# Side-chain choices for a minibinder against a bacterial DUF4435 protein

The target is a bacterial DUF4435 domain-containing protein: MMIEQVPKILLVEGIDDKKVIEKLFQRRKIVFEDFAVHNCEGLEKLLKILPTQIMAGSYDVMGVIADADEDADQRWRTLRNILTGAGYENVPGVPDAGGVILEDPDEELPKIGVWLMPDNRIDGAVEDFIRLLIPEGDALLPIAEKKVENLIAGKLNRFSVSHRSKALIHTWLAWQERPGKQLGSAITYRFVRTQAYLLDDGRAGCFVRWLKELFR

The starting design is a 69-residue minibinder: MTENEKLIIETVEKMDKLYQENGSTEGVQEEFQVYVTEMLAELGDSREDKRFFRKNMRKLYKRILEEEQ

Co-folded model of the target and the binder:
């Protein structure tokens, strides 16, 4: 029961994560042979299928991208327990900032990588990964941040506080040249007049390096 | 054959029987996830037993894939 019929698979939590990855590949001209990104339709399902995919899948290489959410340390411990339970050795106590890659010296387990969104360090999600790509000195981001925080402080927000990052990034996106871009589409968007990219993909360098080290 | 090896073979045979009775991997996916999680917990720190388990699981899945083609 392989969820994708390829030797290299990347498991992601949701459709937004998948589209972000695909658009980053498009912009960076990244191509991996015999590779697929699989939308697990949520963290709970990702965590449930991961041990079975490791044990029963015919993958040579697996990647896992999961949101840190509200407790990055707890999320890492959950993933670490799954990896140690499956038989991986030397799973680090905390993730490296450049991402985690584990190999089985006996080659019985697939090579596996783990990345906690946004950056293996802070709480957050794919929305915060996109926020990190906003060029330094952007005039709109501080304004959006203040507006979102003022709404929360005044209890005017209709979004739950757990969706703060989503509210922030979509507010910022609503103020762009083409309003209402989705997270992935923002990665490939270019201003009409200048042809400059909206987002600075160079700030995704560690993530791209991790992807290439894992899947190439 | 060790006690863990016997348990592994029995578990994989139960999974195979469940698959045969259901006729699809979609219908047994949740049960398979439980069997795998519980077996890995039972095998503890034994890397050799976990590798034997993985070997048998891969044989089962390879046969299932061939049957569904």
């Amino acid at each position: 029961m392989m969820i994708e019929q390829v030797p290299k698979i990347l498991l992601v939590e949701g459709i937004d994560d998948k589209k972000v990855i695909e658009k980053l590949f498009q912009r960076r001209k990244i191509v991996f042979e015999d590779f697929a990104v699989h939308n697990c339709e949520g963290l709970e399902k990702l965590l449930k299928i991961l041990p079975t995919q490791i044990m029963a899948g015919s993958y040579d290489v697996m990647g896992v991208i999961a949101d840190a959410d509200e407790d990055a340390d707890q999320r890492w411990r959950t993933l670490r327990n799954i990896l140690t339970g499956a038989g991986y050795e030397n799973v680090p106590g905390v993730p490296d900032a450049g991402g985690v890659i584990l190999e089985d010296p006996d080659e019985e387990l697939p090579k596996i990588g783990v990345w906690l969104m946004p950056d293996n360090r802070i709480d957050g999600a794919v929305e915060d990964f996109i926020r990190l790509l906003i060029p330094e000195g952007d005039a709109l981001l501080p304004i959006a941040e203040k507006k979102v925080e003022n709404l929360i402080a005044g209890k005017l927000n209709r979004f739950s506080v757990s969706h703060r990052s989503k509210a922030l990034i979509h507010t910022w996106l609503a103020w762009q040249e083409r309003p209402g871009k989705q997270l992935g589409s923002a990665i490939t968007y270019r201003f009409v007049r200048t042809q400059a990219y909206l987002l600075d993909d160079g700030r995704a360098g560690c993530f791209v390096r991790w992807l290439k080290e894992l899947f190439r | 054959m060790t006690e863990n090896e016997k348990l592994i073979i029995e578990t994989v045979e139960k999974m195979d029987k469940l698959y045969q009775e259901n006729g699809s991997t979609e219908g047994v996916q949740e049960e398979f996830q439980v069997y795998v999680t519980e077996m890995l917990a039972e095998l503890g720190d034994s890397r050799e037993d976990k590798r034997f388990f993985r070997k048998n699981m891969r044989k089962l899945y390879k046969r299932i894939l061939e049957e569904e083609q």

The site centres on a helical patch around target Thr52, Met55 and Ala56, flanked by the target's N-terminus and by acidic loops carrying Glu89, Asp104, Asp106 and Glu108. The binder meets it mainly with its second and third helices.

All structures and effects on binding are inferred from computer predictions, not measured. Each candidate makes substitutions in the best binder so far, the incumbent, and is compared with it.

## Helix 3 and the target's central patch

Q: Is Arg54Val tolerated without loss of affinity?

A: No, predicted affinity falls sharply. Binder Arg54 hydrogen-bonds to the backbone of target Ile54 and Glu108 and lies against target Met55, Glu108 and Leu109. With valine, the binder cannot be placed reliably, probably because this short side chain offers neither the reach nor the hydrogen bonds. The starting design stays.

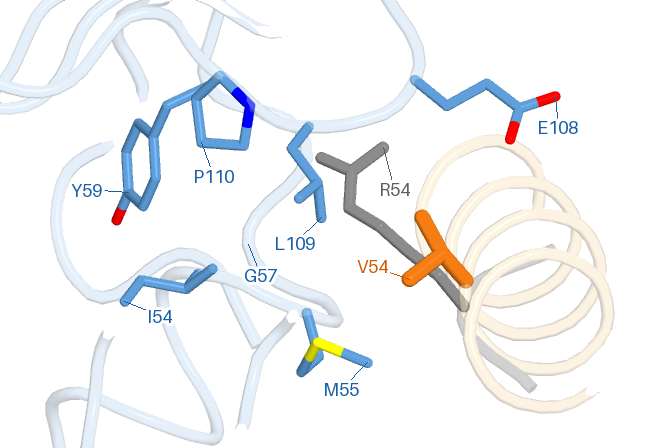
Arg54Val near target Ile54, Met55 and Glu108, with the old side chain gray, the new one orange and target residues blue. The close-ups each come from a single predicted structure, whose polar contacts are dashed; some don't hold up in repeat predictions, and the text doesn't count them.

Q: Is complex formation favoured or disfavoured by Arg58Lys?

A: Favoured in the prediction, so this becomes the incumbent. Both side chains are positive and rest against target Ala56, while binder Arg54 loses its packing against target Glu108. These contacts do not explain the gain.

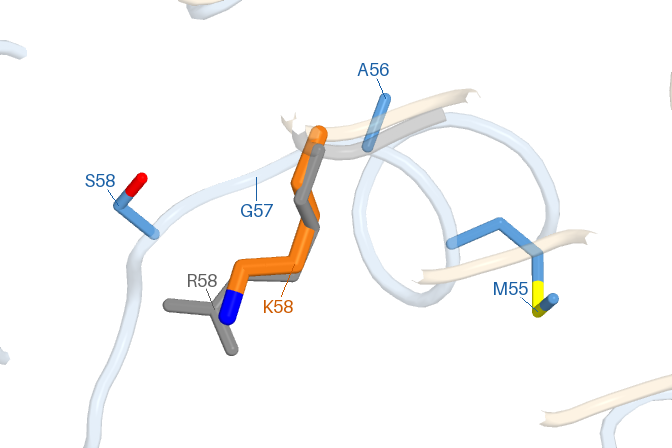
Arg58Lys beside target Met55, Ala56, Gly57 and Ser58.

Q: Does Arg51Thr reduce how well the binder holds the target?

A: No, the modelled hold is about the same. Threonine still touches target Glu108 but gives up arginine's salt bridge to target Asp106, suggesting that this charge pair is dispensable here. The incumbent keeps Arg51.

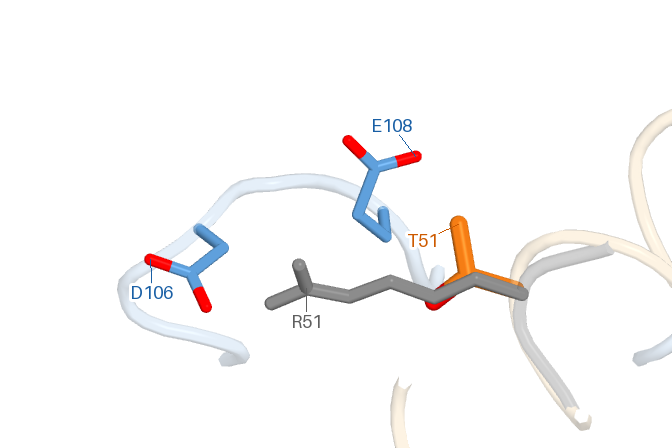
Arg51Thr beside target Asp106 and Glu108.

Q: Is Tyr61Asn affinity-enhancing, affinity-reducing or neutral?

A: Affinity-enhancing, as computed, and it is carried forward. Tyrosine lies against target Met1, Thr52 and Ala56. Asparagine leaves Thr52 but adds hydrogen bonds to target Ser58 and the Ala56 backbone. Its small amide seems to suit the polar groups where the target helix ends.

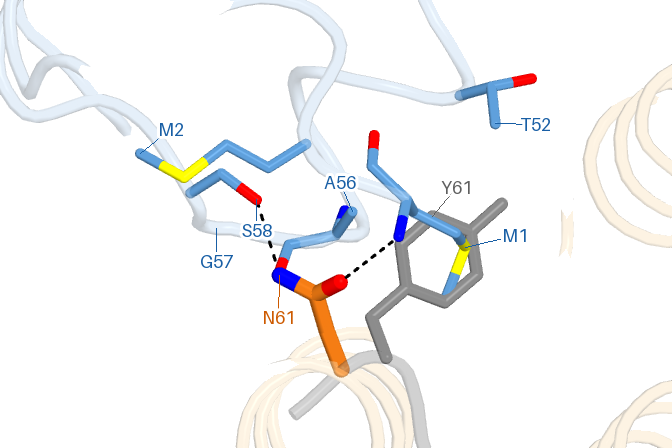
Tyr61Asn among target Met1, Thr52, Ala56 and Ser58.

Q: Is it true that Arg54Ile leaves binding unaffected?

A: No, binding is predicted to drop, and arginine stays. Isoleucine keeps the packing against target Met55, Glu108 and Leu109 and adds target Gly57, but loses the hydrogen bond to the Glu108 backbone. Nonpolar contact apparently cannot replace that bond.

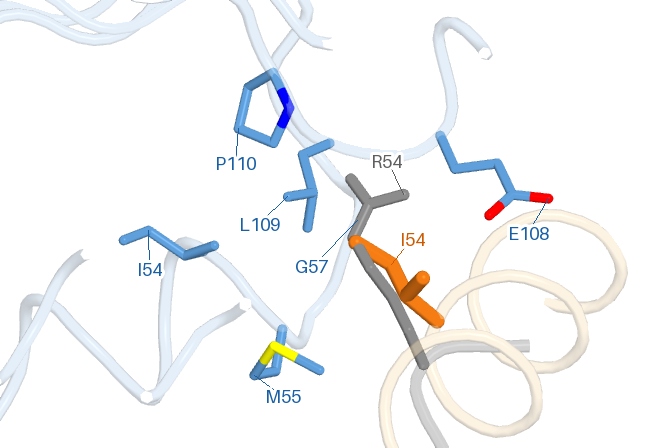
Arg54Ile beside target Met55, Gly57, Glu108 and Leu109.

Q: What is the verdict on Arg47Pro, Lys58Ser and Asn61Asp together: tighter, looser or the same?

A: Far looser by prediction, with no dependable bound arrangement, so none is kept. Proline cannot make binder Arg47's salt bridges to target Glu89, Asp104 and Asp106. Serine shortens a side chain that touches target Gly57, and aspartate cannot donate hydrogen bonds as asparagine does. Any of these could contribute.

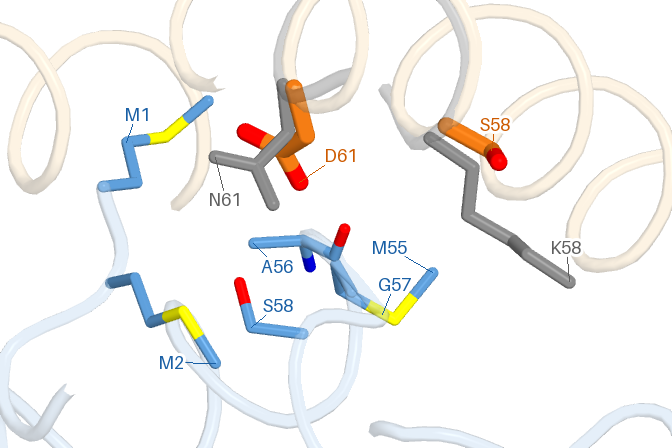
Asn61Asp and Lys58Ser near target Ala56, Gly57 and Ser58, with the variant laid onto the earlier design's pose.

Q: Can the binder take Arg54Phe without losing affinity?

A: No, computed affinity declines, and the incumbent stands. The ring covers arginine's packing partners and also reaches target Gly57 and Pro110. As with isoleucine, broader packing seems not to repay the loss of positive charge and backbone hydrogen bonding.

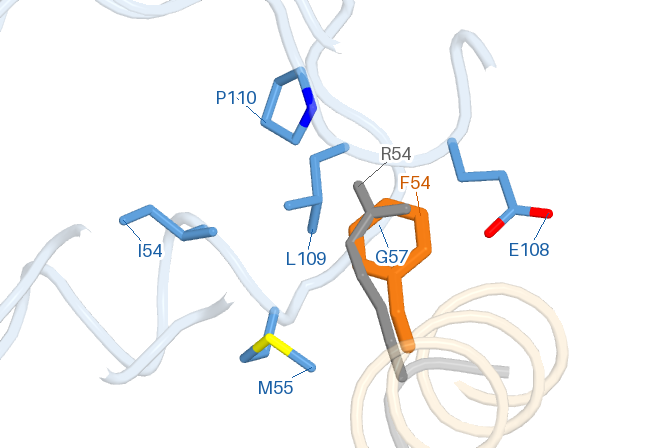
Arg54Phe near target Met55, Glu108, Leu109 and Pro110.

## Helix 2 along the target helix

Q: Does Gln33Ala favour or disfavour complex formation?

A: It favours it in the model, and joins the incumbent. Alanine touches target Lys48, as glutamine does. Binder Val36 trades target Met55 for Pro51, and binder Arg51 gains a salt bridge to target Glu108. The smaller, helix-friendly residue may let the binder settle more comfortably.

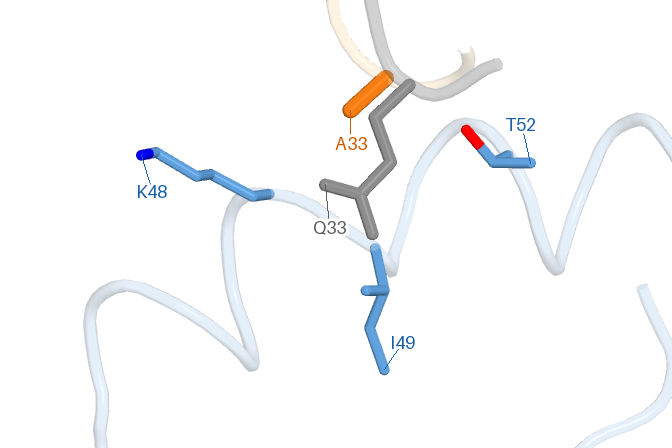
Gln33Ala beside target Lys48, Ile49 and Thr52.

Q: Does Val36Met weaken the binder's hold?

A: Yes, the expected hold is much weaker, and valine stays. Binder Val36 sits against target Pro51 and Thr52, whereas methionine yields no trustworthy complex. There may be too little room between the helices for a longer side chain.

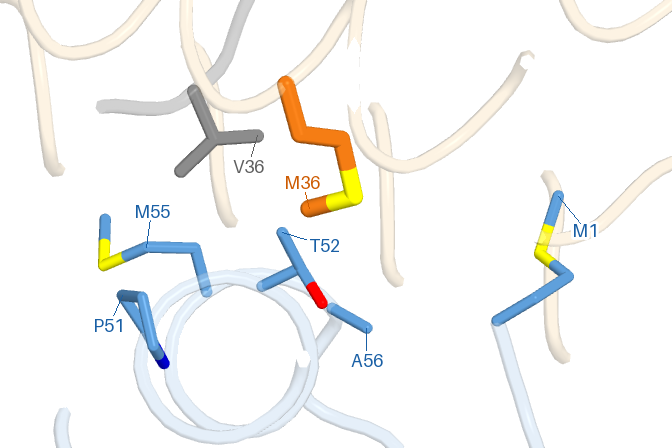
Val36Met near target Pro51, Thr52 and Met55.

## The acidic loops and the neighbouring patch

Q: How is Arg47Lys classified: enhancing, reducing or neutral?

A: Neutral for predicted affinity, so this candidate is not adopted. Lysine keeps the salt bridge to target Glu89 and loses the one to target Asp106. Either positive side chain appears adequate.

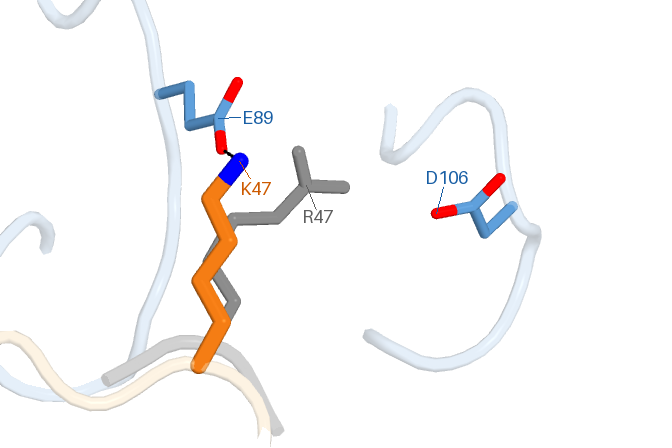
Arg47Lys with target Glu89 and Asp106.

Q: Would Ala33Ser, Arg51Asn and Met57Gln together leave binding unaffected?

A: No, modelled binding drops steeply, and all are set aside. Binder Ser33 trades contact with target Lys48 for a hydrogen bond to target Thr52. Binder Asn51 loses the salt bridges to target Asp106 and Glu108, and binder Gln57 touches target Ala56 instead of Met1 and Met55. A polar amide on this nonpolar patch may be costly, but its effect is not isolated.

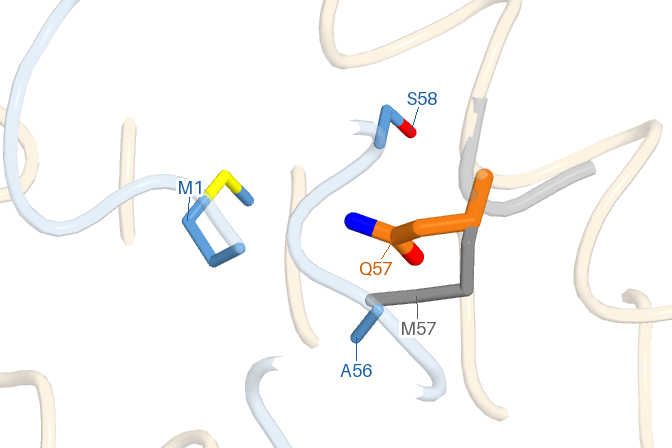
Met57Gln near target Met1, Ala56 and Ser58, with the old binder laid onto the new pose.

Q: Do Arg47Lys, Met57Phe and Asn61Tyr together give tighter, looser or the same binding?

A: Tighter, by prediction, and all are carried forward. Binder Lys47 maintains the salt bridges to target Glu89 and Asp106. Binder Phe57 leaves target Met1 and spreads across Thr52, Met55 and Ala56. The restored binder Tyr61 replaces asparagine's hydrogen bonds with one to target Gln53. Aromatic packing at position 57 is a plausible contributor, given the earlier results at 47 and 61, but the gain belongs to the combination.

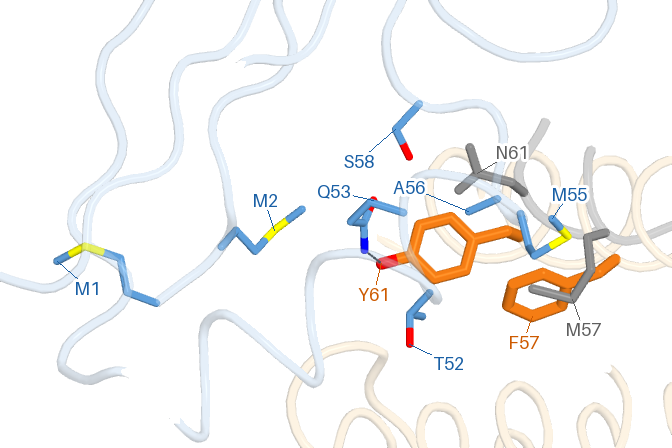
Asn61Tyr and Met57Phe beside target Thr52, Gln53, Met55 and Ala56.

Q: Are Gln29Asp, Arg54Glu and Gln69Met tolerated together?

A: No, much of the predicted affinity is lost, no reliable complex emerges, and the incumbent remains. Binder Gln29 only grazes target Thr52 and Gln53, and binder Gln69 hardly reaches target Gln5. Arg54Glu is the likeliest cause, though it is not tested alone: it removes hydrogen bonds to the target backbone and brings negative charge toward target Glu108.

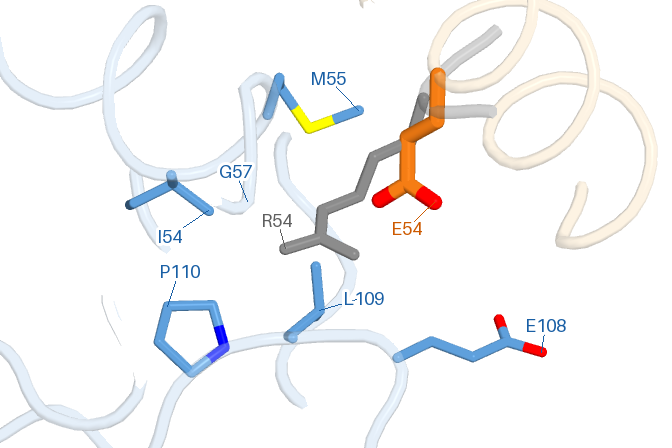
Arg54Glu near target Ile54, Met55 and Glu108.

## The rim and the binder's outer surface

Q: Is complex formation helped or hindered by Glu42Tyr?

A: Neither, as computed, and glutamate stays. Neither side chain makes lasting contact with the target from this helix 2 position. Binder Arg51 gains a salt bridge to target Glu108, without evident benefit.

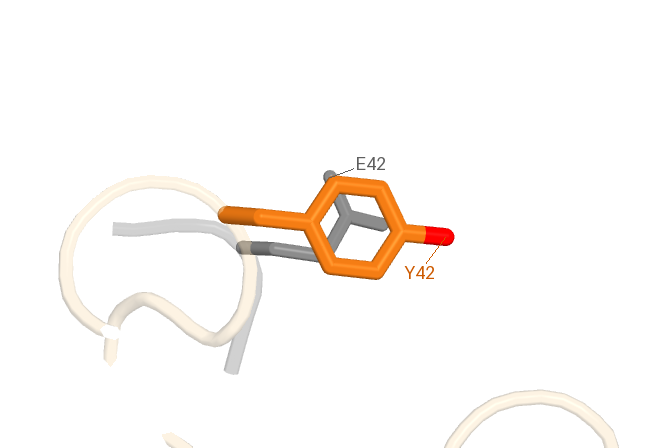
Glu42Tyr, with no target residue close enough to be drawn.

Q: Do Ser24Phe, Glu30Asp and Asn56His together loosen the hold?

A: No, the predicted hold becomes firmer, and this candidate becomes the incumbent. In a binder loop, Phe24 reaches target Met2, where serine has no steady contact. The shorter Asp30 loses its salt bridge to target Lys48, while binder Glu26 gains one to target Lys45. Binder position 56 makes no lasting contact either way. The added nonpolar contact may help, but the substitutions are not tested separately.

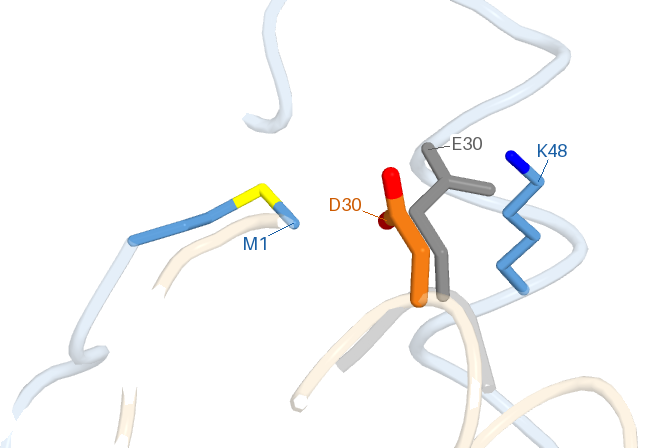
Glu30Asp near target Met1 and Lys48.

## The whole interface

The best design overall is predicted to bind far better than the start. It carries Ser24Phe, Glu30Asp, Gln33Ala, Arg47Lys, Asn56His, Met57Phe and Arg58Lys, with position 61 back at tyrosine.

Its sequence is: MTENEKLIIETVEKMDKLYQENGFTEGVQDEFAVYVTEMLAELGDSKEDKRFFRKHFKKLYKRILEEEQ

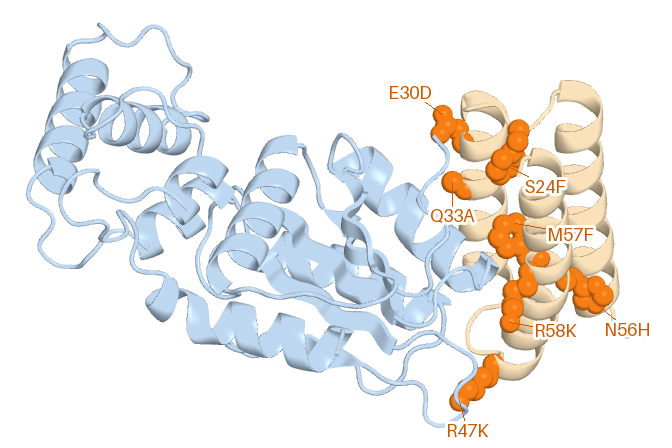
The final complex, with the target pale blue, the binder pale orange and side chains that differ from the start as orange spheres.

The predictions favour arginine at binder position 54, where it can pack against target Met55 and hydrogen-bond to the backbone of target Ile54 and Glu108. They also favour a nonpolar cover over target Met55, supplied by binder Val36, Leu40, Phe53 and Phe57, with compact side chains at 33 and 36 and lysine at 58.

Positive residues at binder positions 47 and 51 face the acidic loops, although individual salt bridges appear expendable. Position 61 suits a side chain that both packs and hydrogen-bonds: asparagine alongside binder Met57, or tyrosine in the combination containing Phe57. Support for binder Phe24 and Phe57 comes only from combined substitutions.

The predictions argue against nonpolar replacements at 54, probably an acidic one too, and methionine at 36. They also disfavour the combinations that remove positive charge from helix 3 while altering its contacts with the central patch.